# Mutating an antibody against a Cytophagales LXG domain protein

A glutamate flanked by antibody lysines sits at the center of an acidic, helical site on the target, an LXG domain-containing protein from Cytophagales. Every structure and binding effect described here is computed, and none is measured.

Target: MTKEQINRLEMAQATNAYLDTHAAVWSAIPIISNYKTTLIQAIQGIQTASLVQESSQVFIGGSLRELKYQIAQKMDILDDLLEAFAADTANAELLSLSSNSASDYFRLSHEDFEIKTKNVIDLLETNLEDMTDYGMSAEQIEEVKTSFAVFQDKRGVPRSYQIQSRMATDDLASLFDEVNKTLSRMDNVLKRFKRANPSFFTGYQAARHIVKD

Starting antibody Fv: VH: DVQLQESGPSLVKPSQTLSLTCSVTGDSITSGHWSWIRKFPGNRLEYMGYVIYSGNTYYNPSLKSRISITRDTSKNQYYLDLNSVTTEDTATYYCANSSRGYWGQGTLVTVSA VL: DIVLTQSPATLSVTPGNSVSLSCRASQSVYKQLHWYQQKSHESPRLLIKAASTLMSGIPSRFSGSGSGTDFTLSINSVETEDFGMYFCQQSLNGPKTFGGGTKLEIK

Modelled complex:
């Protein structure tokens, strides 16, 4: 939610709480009970949609980045062995392709990381027979391939969560519009208390005031 | 250009030791896997063994009591000794770095009385 | 020992047609399966390394696929120079082993 939306939600909650503590004043007006019910439902809907929006954004950023970091650390170890092999065999091309740190992998975009990691895995498999002398095993390569396959699968999932986040954003906009309309209607009906119960009306206006940060 | 060349006798008597030399040019035998592979009549290939850069050797268990692979890094050569041969050891013998695709021309060795 | 079973033993093909050669390992060799061609009176020629890596100088009509126990060498539009023996070889465990070969011959 934006700061403006947060401030508006806090105002709506304060207004609802104020009405709760002053039910004796308005409870005889049936339409105010209906508006208050609509307001409560909209507030609850906003809270639910906000949780979905935040959860989707945290999931997208945290999970994929953490997996990338773990793969980069495994690749660094295997890349060092490939680099030693390339140096010992005077293979300048292979040496240039295998001179990567964990940081070099991690700093790549997700797309470039996927391309680079796939290419180095292919080099590892092609050279494994000669690299067993360096302590490399087929199992080490398969372990990285398993983690990398999970990363590749999860790249499609962030698009799904982006769609969910956008849908929650659209729901929030609709729900805040409902809050605004309901409060405007309440304002009009409760104006009768401006003269009949000034203390109540002054408190209501205070609750309706949006506190900006 | 990497080249491998086998040399040694083409005829060996049963119970003798078959000894072959592989001369390597264009690459150093101090890196990679340097192998002996033989092809029997009837197109069956057998990976006999290899020596690696450290000097360690790996032998096919079917030959382990009879096979020895050694090297001389100063000559860039490696060697096969196969003891107590029989007519069943008649084959074309190749030296190879098979993982890099380097093969000698092969030498036919016949074991007969 | 890991046994490599090649099928068919002989494959007859008209030049221009495509073929596939099979190699099955008795246990998983992951991707450590290599393909060789051997023509009459020649040394074996490495075509494909690590199941699918085409060696430098090998025509692009050759390709390899598979992992674990089942592997395939494919030749698209066979040419007359492709006739000969084809062997698979594993490098993963124990003694390295070869398959029994497939003879590719003119139909």
């Amino acid at each position: 939610m934006t700061k403006e939306q947060i401030n508006r939600l806090e105002m709506a909650q304060a207004t609802n709480a104020y009405l709760d503590t002053h039910a004796a004043v308005w409870s005889a007006i049936p339409i105010i009970s209906n508006y208050k019910t609509t307001l409560i439902q909209a507030i609850q809907g906003i809270q639910t949609a906000s949780l979905v929006q935040e959860s989707s954004q945290v999931f997208i950023g945290g999970s994929l980045r953490e997996l990338k970091y773990q793969i980069a650390q495994k690749m660094d170890i295997l890349d060092d062995l490939l680099e030693a092999f390339a140096a010992d065999t005077a293979n300048a091309e292979l040496l240039s392709l295998s001179s990567n740190s964990a940081s070099d992998y991690f700093r790549l975009s997700h797309e470039d990381f996927e391309i680079k990691t796939k290419n180095v895995i292919d080099l590892l498999e092609t050279n494994l027979e000669d690299m067993t002398d360096y302590g490399m095993s087929a199992e080490q390569i398969e372990e990285v391939k398993t983690s990398f396959a999970v990363f590749q699968d999860k790249r499609g999932v962030p698009r799904s969560y982006q769609i969910q986040s956008r849908m929650a954003t659209d729901d929030l906009a609709s729900l805040f519009d409902e809050v605004n309309k309901t409060l405007s209607r309440m304002d009009n009906v409760l104006k009768r208390f401006k003269r009949a119960n000034p203390s109540f009306f002054t408190g209501y206006q205070a609750a309706r005031h949006i506190v900006k940060d | 250009d990497v080249q491998l060349q086998e040399s040694g006798p083409s005829l060996v008597k049963p119970s003798q030791t078959l000894s072959l030399t592989c001369s390597v040019t264009g690459d150093s035998i101090t890196s990679g896997h340097w192998s002996w592979i033989r092809k029997f009549p009837g197109n069956r290939l057998e990976y006999m063994g290899y020596v690696i850069y450290s000097g360690n050797t790996y032998y096919n268990p079917s030959l382990k009591s009879r096979i020895s692979i050694t090297r001389d890094t100063s000559k860039n050569q490696y060697y096969l000794d196969l003891n107590s041969v029989t007519t069943e050891d008649t084959a074309t013998y190749y030296c190879a770095n098979s993982s890099r695709g380097y093969w000698g021309q092969g030498t036919l060795v016949t074991v007969s009385a | 020992d890991i046994v490599l079973t090649q099928s068919p033993a002989t494959l007859s093909v008209t030049p221009g047609n495509s073929v596939s050669l099979s190699c099955r390992a008795s246990q998983s060799v992951y991707k450590q399966l290599h393909w060789y061609q051997q023509k009459s009176h020649e040394s074996p020629r490495l075509l494909i390394k690590a199941a699918s890596t085409l060696m430098s100088g090998i025509p692009s009509r050759f390709s390899g696929s598979g992992s674990g126990t089942d592997f395939t060498l494919s030749i698209n539009s066979v040419e007359t120079e492709d006739f000969g023996m084809y062997f698979c070889q594993q490098s993963l465990n124990g003694p390295k082993t070869f398959g029994g070969g497939t003879k590719l011959e003119i139909k």

Numbering is sequential along each chain. Antibody residues are labelled heavy or light, and all others belong to the target. The central glutamate, E129, initially forms salt bridges with light K49 and light K96, while the heavy chain reaches D130 and D133. Each step mutates the reference, the best design so far, and is compared with it.

1. Heavy G32→L + heavy S99→E. The glycine in CDR-H1 grazes D130, while the serine in CDR-H3 rests against E129 and hydrogen-bonds to D130. The variant scores far below the reference and is dropped. It has no reliably modelled pose, but a glutamate placed beside acidic residues is plausibly repelled.

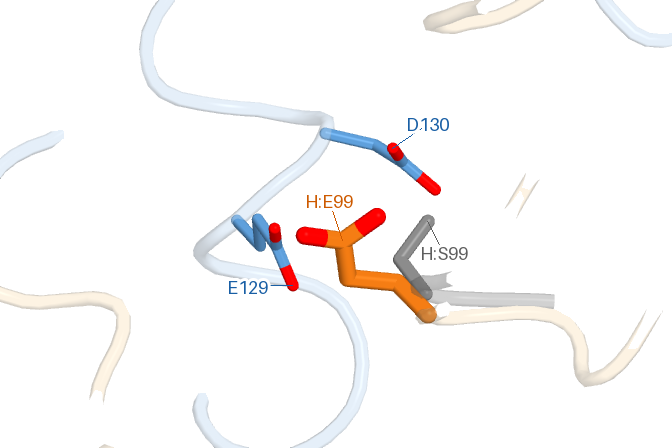
Heavy S99→E, overlaid on the earlier pose near E129 and D130, with the old side chain gray, the new one orange and target residues blue. These views use one predicted model apiece and draw its polar contacts as dashes; a bond that most other predictions lack is treated as absent in the text.

2. Light S91→N + light K96→R. Both original CDR-L3 residues lie against E129, the lysine pairing with its charge. By the model, this variant is far less likely to bind, so the reference stays. Its placement is uncertain. Arginine preserves the charge, so the trouble may be fitting larger side chains around E129.

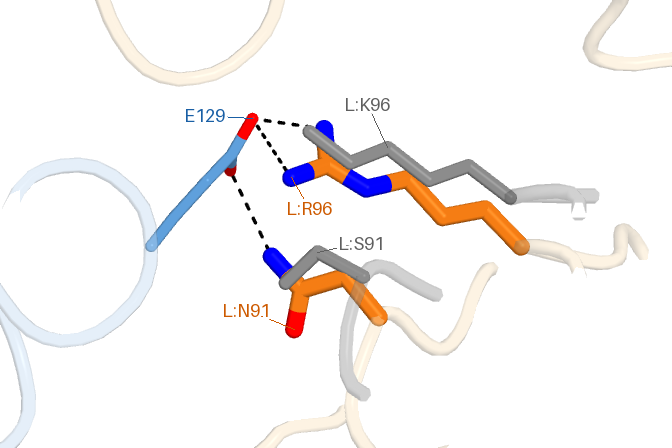
Light S91→N + light K96→R beside E129.

3. Heavy H33→K + light L92→I. The histidine in CDR-H1 hydrogen-bonds to D133 and the E129 backbone, and the leucine in CDR-L3 brushes A138. The prediction is essentially unchanged, and neither mutation is kept. The lysine retains the backbone bond and trades D133 for T132, while the isoleucine still only brushes A138. Light K49 exchanges its salt bridge for a bond to the T126 backbone. These trades may roughly cancel.

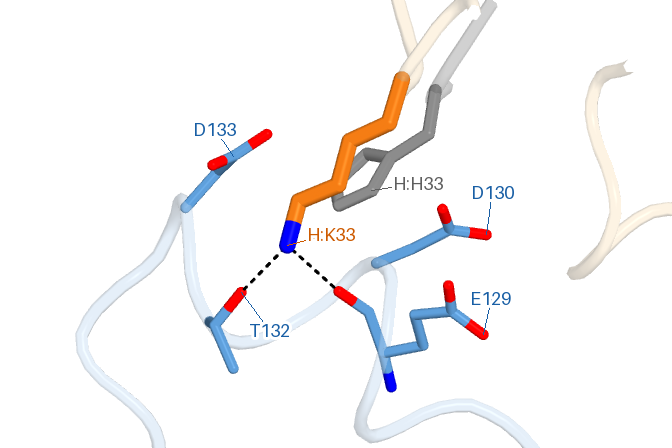
Heavy H33→K with E129, D130, T132 and D133.

4. Heavy Y53→L + heavy S54→T. In CDR-H2, the tyrosine leans on D133 and the serine has no lasting target contact. The pair comes out ahead in the prediction and becomes the reference. The leucine still meets D133, the threonine makes no steady contact, and light K49 loses its salt bridge. These contacts do not explain the gain.

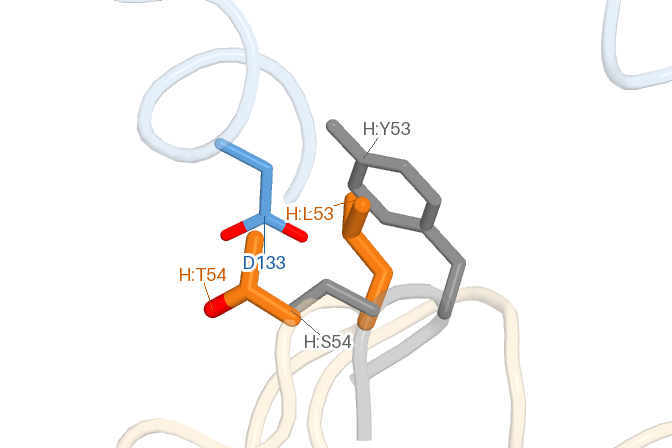
Heavy Y53→L + heavy S54→T near D133.

5. Heavy H33→N + heavy I52→L. The histidine bonds to D133 and the E129 backbone, and the CDR-H2 isoleucine sits against D133. The predicted effect is positive, and both mutations carry forward. The asparagine bonds to the side chain and backbone of D130, and the leucine covers T132 and D133. Heavy T54 now bonds to D133 and heavy L53 moves to F85. This rearrangement apparently outweighs losing the heavy R100 salt bridge to D130 and the light T53 bond to T126.

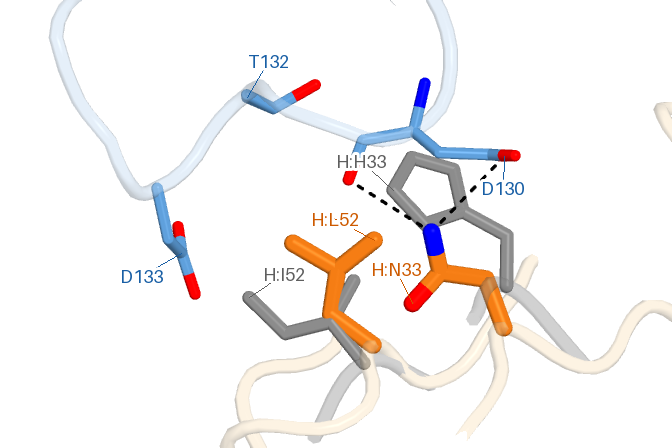
Heavy H33→N + heavy I52→L near D130, T132 and D133, with the old binder overlaid on the new pose.

6. Heavy L53→F + light L92→F. The heavy leucine touches F85, and the light one just reaches A138. This design falls far behind in the prediction and is discarded. Heavy F53 contacts F85, T89 and Y134, while light F92 contacts A138 and E139. Broader contact need not mean a better fit, and either ring may crowd the interface.

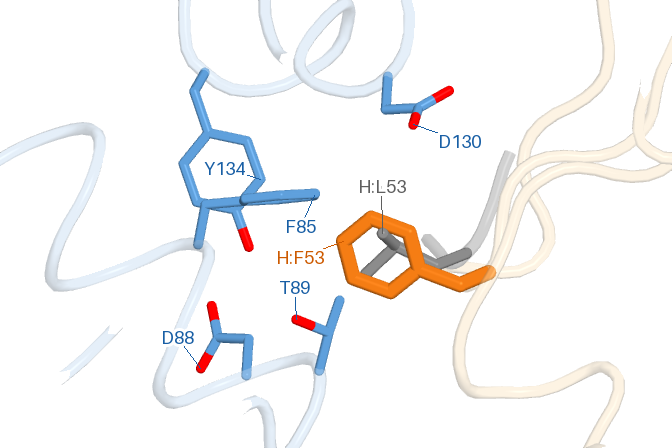
Heavy L53→F among F85, D88, T89 and Y134.

7. Heavy T54→Y + heavy S99→N. The threonine hydrogen-bonds to D133, and the serine touches E129 and bonds to D130. The predicted effect is strongly negative, leaving the reference in place. The tyrosine bonds to D88 instead of D133, while the asparagine keeps the D130 bond. Heavy N33 loses its hold on the D130 backbone and heavy L53 leaves F85, suggesting that the larger residues displace their neighbors.

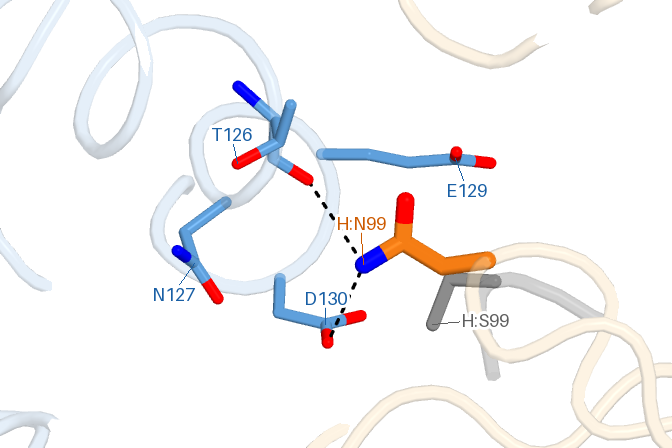
Heavy S99→N with T126, N127, E129 and D130.

8. Heavy L52→N + heavy L53→F. The first leucine covers T132 and D133, and the second meets F85. Scoring below the reference, the variant is set aside. The asparagine bonds to D133, and the ring again reaches F85, T89 and Y134. The cost may lie nearby, where heavy N33 loses its backbone bond and heavy T54 fits less closely against D133.

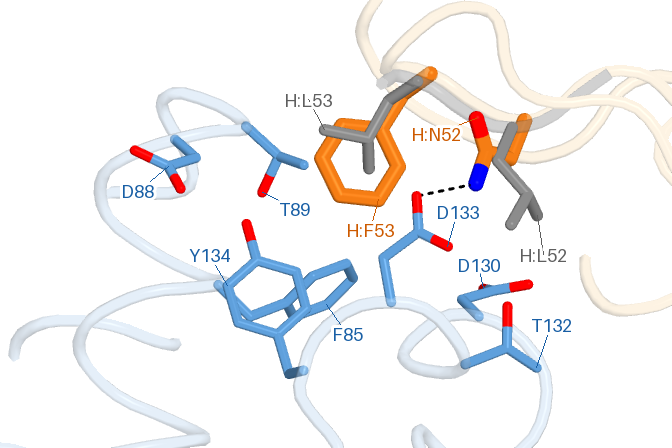
Heavy L52→N + heavy L53→F near F85, T89, T132, D133 and Y134.

9. Heavy N56→G + heavy S98→M. The asparagine in CDR-H2 lies against D133 and bonds to it, while the serine in CDR-H3 skims E129. The model finds binding much less likely, and the reference holds. Glycine gives up the D133 contact, and methionine still only skims E129. Also lost are the heavy N33 backbone bond, the contact of light A50 with T126, and the light K49 salt bridge, which the reference has regained. A thinner polar network is a likely cause, despite a new bond from light K49 to the T126 backbone.

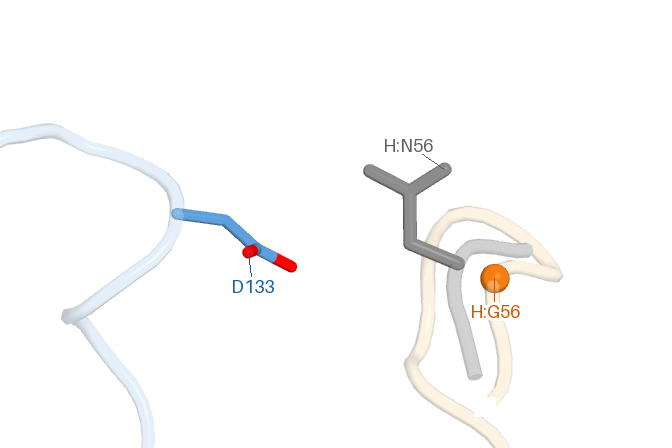
Heavy N56→G beside D133.

10. Heavy L52→D + light S91→T. The leucine rests on T132 and D133, and the serine on E129. The pair scores far below the reference and is not retained. No dependable pose emerges. The aspartate may be repelled by D133, and the branched threonine may fit poorly against E129.

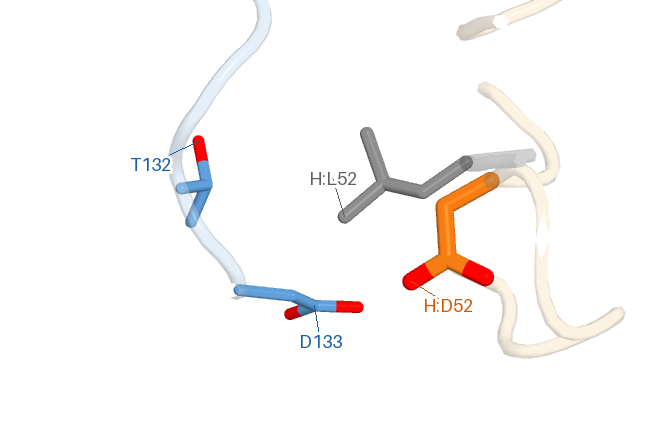
Heavy L52→D, overlaid on the earlier pose near T132 and D133.

11. Heavy Y50→R + light G94→I. Neither the CDR-H2 tyrosine nor the CDR-L3 glycine touches the target consistently. By the model, the variant is more likely to bind, and it becomes the reference. The arginine forms a salt bridge with D130 and hydrogen-bonds to T132 and the E129 backbone. Heavy L53 shifts from F85 to D88 and T89, while the isoleucine makes no steady contact. Added positive charge at an acidic site is a plausible explanation, though neither mutation is tested alone.

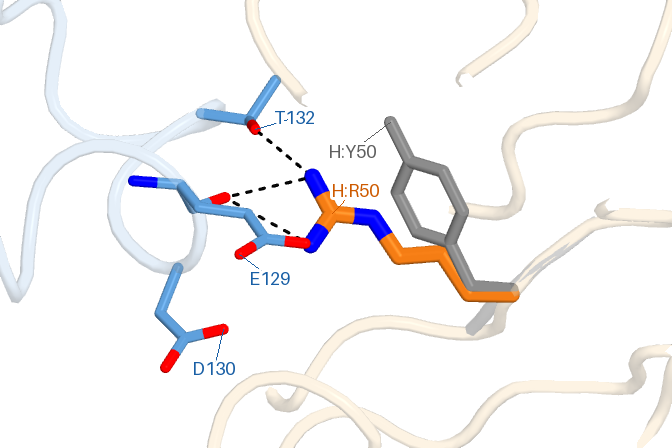
Heavy Y50→R with E129, D130 and T132, the old binder overlaid on the new pose.

12. Heavy L53→F + light K49→N. The leucine contacts D88 and T89, and the framework lysine touches T126 and pairs with E129. The prediction puts this variant far behind, so it is dropped. The ring adds F85 and Y134, and the asparagine bonds to the T126 backbone but cannot form a salt bridge. The pose shifts, and light K96 also loses its bridge to E129, probably leaving that charge poorly compensated.

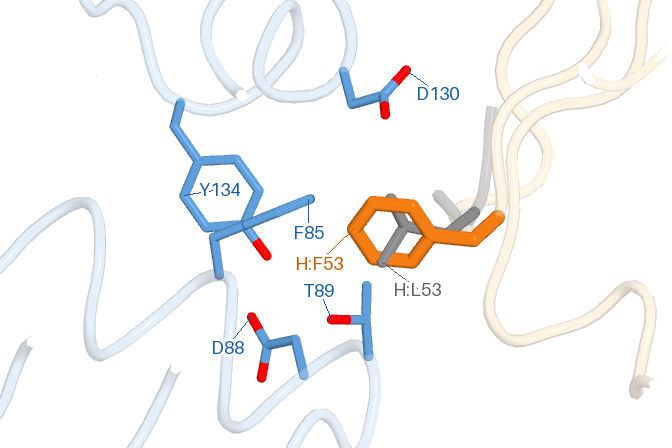
Heavy L53→F with F85, D88, T89 and Y134.

13. Heavy R50→Y + light Q32→N. The arginine engages E129, D130 and T132, while the CDR-L1 glutamine bonds to the E125 backbone and touches L128. A large negative effect is predicted, and the reference stands. The variant cannot be placed with confidence. Earlier designs dock with heavy Y50, so the asparagine's shorter reach may compound the loss of the arginine.

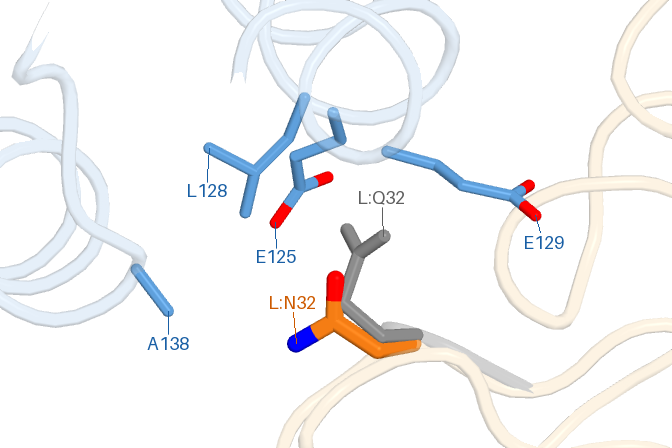
Light Q32→N, overlaid on the earlier pose near E125, L128, E129 and A138.

14. Heavy S31→Y + light Y30→K. The CDR-H1 serine meets T89, and the CDR-L1 tyrosine lies across A138 and E142. The result scores far below the reference and is not kept. The new tyrosine reaches D88 and T89, while the lysine touches only E142, without a salt bridge. Heavy R50 loses its D130 bridge, and both it and heavy N33 lose their backbone bonds. Changes at the rim thus seem to disturb the center.

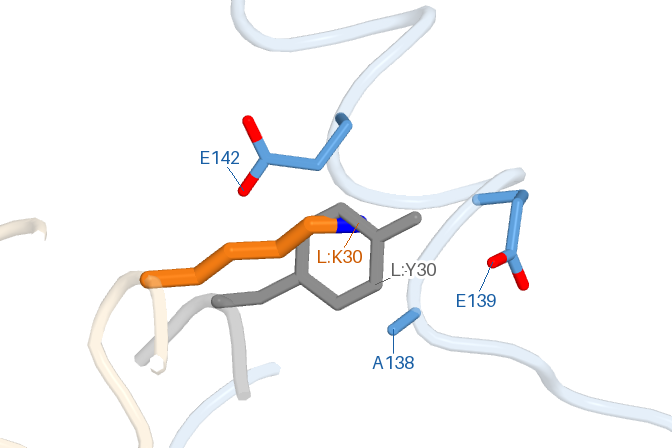
Light Y30→K near A138, E139 and E142.

The best design overall comes from step 11 and carries heavy H33→N + Y50→R + I52→L + Y53→L + S54→T, together with light G94→I. It comes out far ahead of the start in the prediction, with a confidently modelled interface.

Final design: VH: DVQLQESGPSLVKPSQTLSLTCSVTGDSITSGNWSWIRKFPGNRLEYMGRVLLTGNTYYNPSLKSRISITRDTSKNQYYLDLNSVTTEDTATYYCANSSRGYWGQGTLVTVSA VL: DIVLTQSPATLSVTPGNSVSLSCRASQSVYKQLHWYQQKSHESPRLLIKAASTLMSGIPSRFSGSGSGTDFTLSINSVETEDFGMYFCQQSLNIPKTFGGGTKLEIK

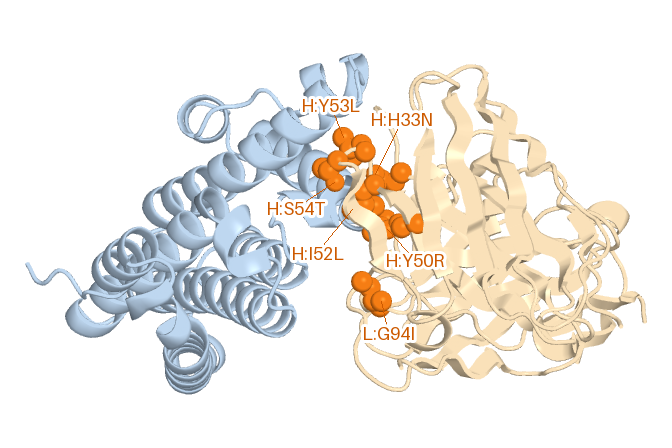
The final complex, with the target pale blue, the antibody pale orange and side chains that differ from the start as orange spheres.

For this target, the predictions favor positive charges and hydrogen-bond donors around the acidic center: light K49 and light K96 at E129, heavy R50 and heavy N33 at D130, and heavy T54, N56 and Y58 at D133. They also favor small serines at heavy 99 and light 91, leucines at heavy 52 and 53, and keeping light Y30 and light Q32 at the edge. They disfavor designs that add acids near the center, strip away its polar partners, or put aromatic rings at heavy 31, 53 or 54. Because mutations come in pairs throughout, each single-position preference remains an inference.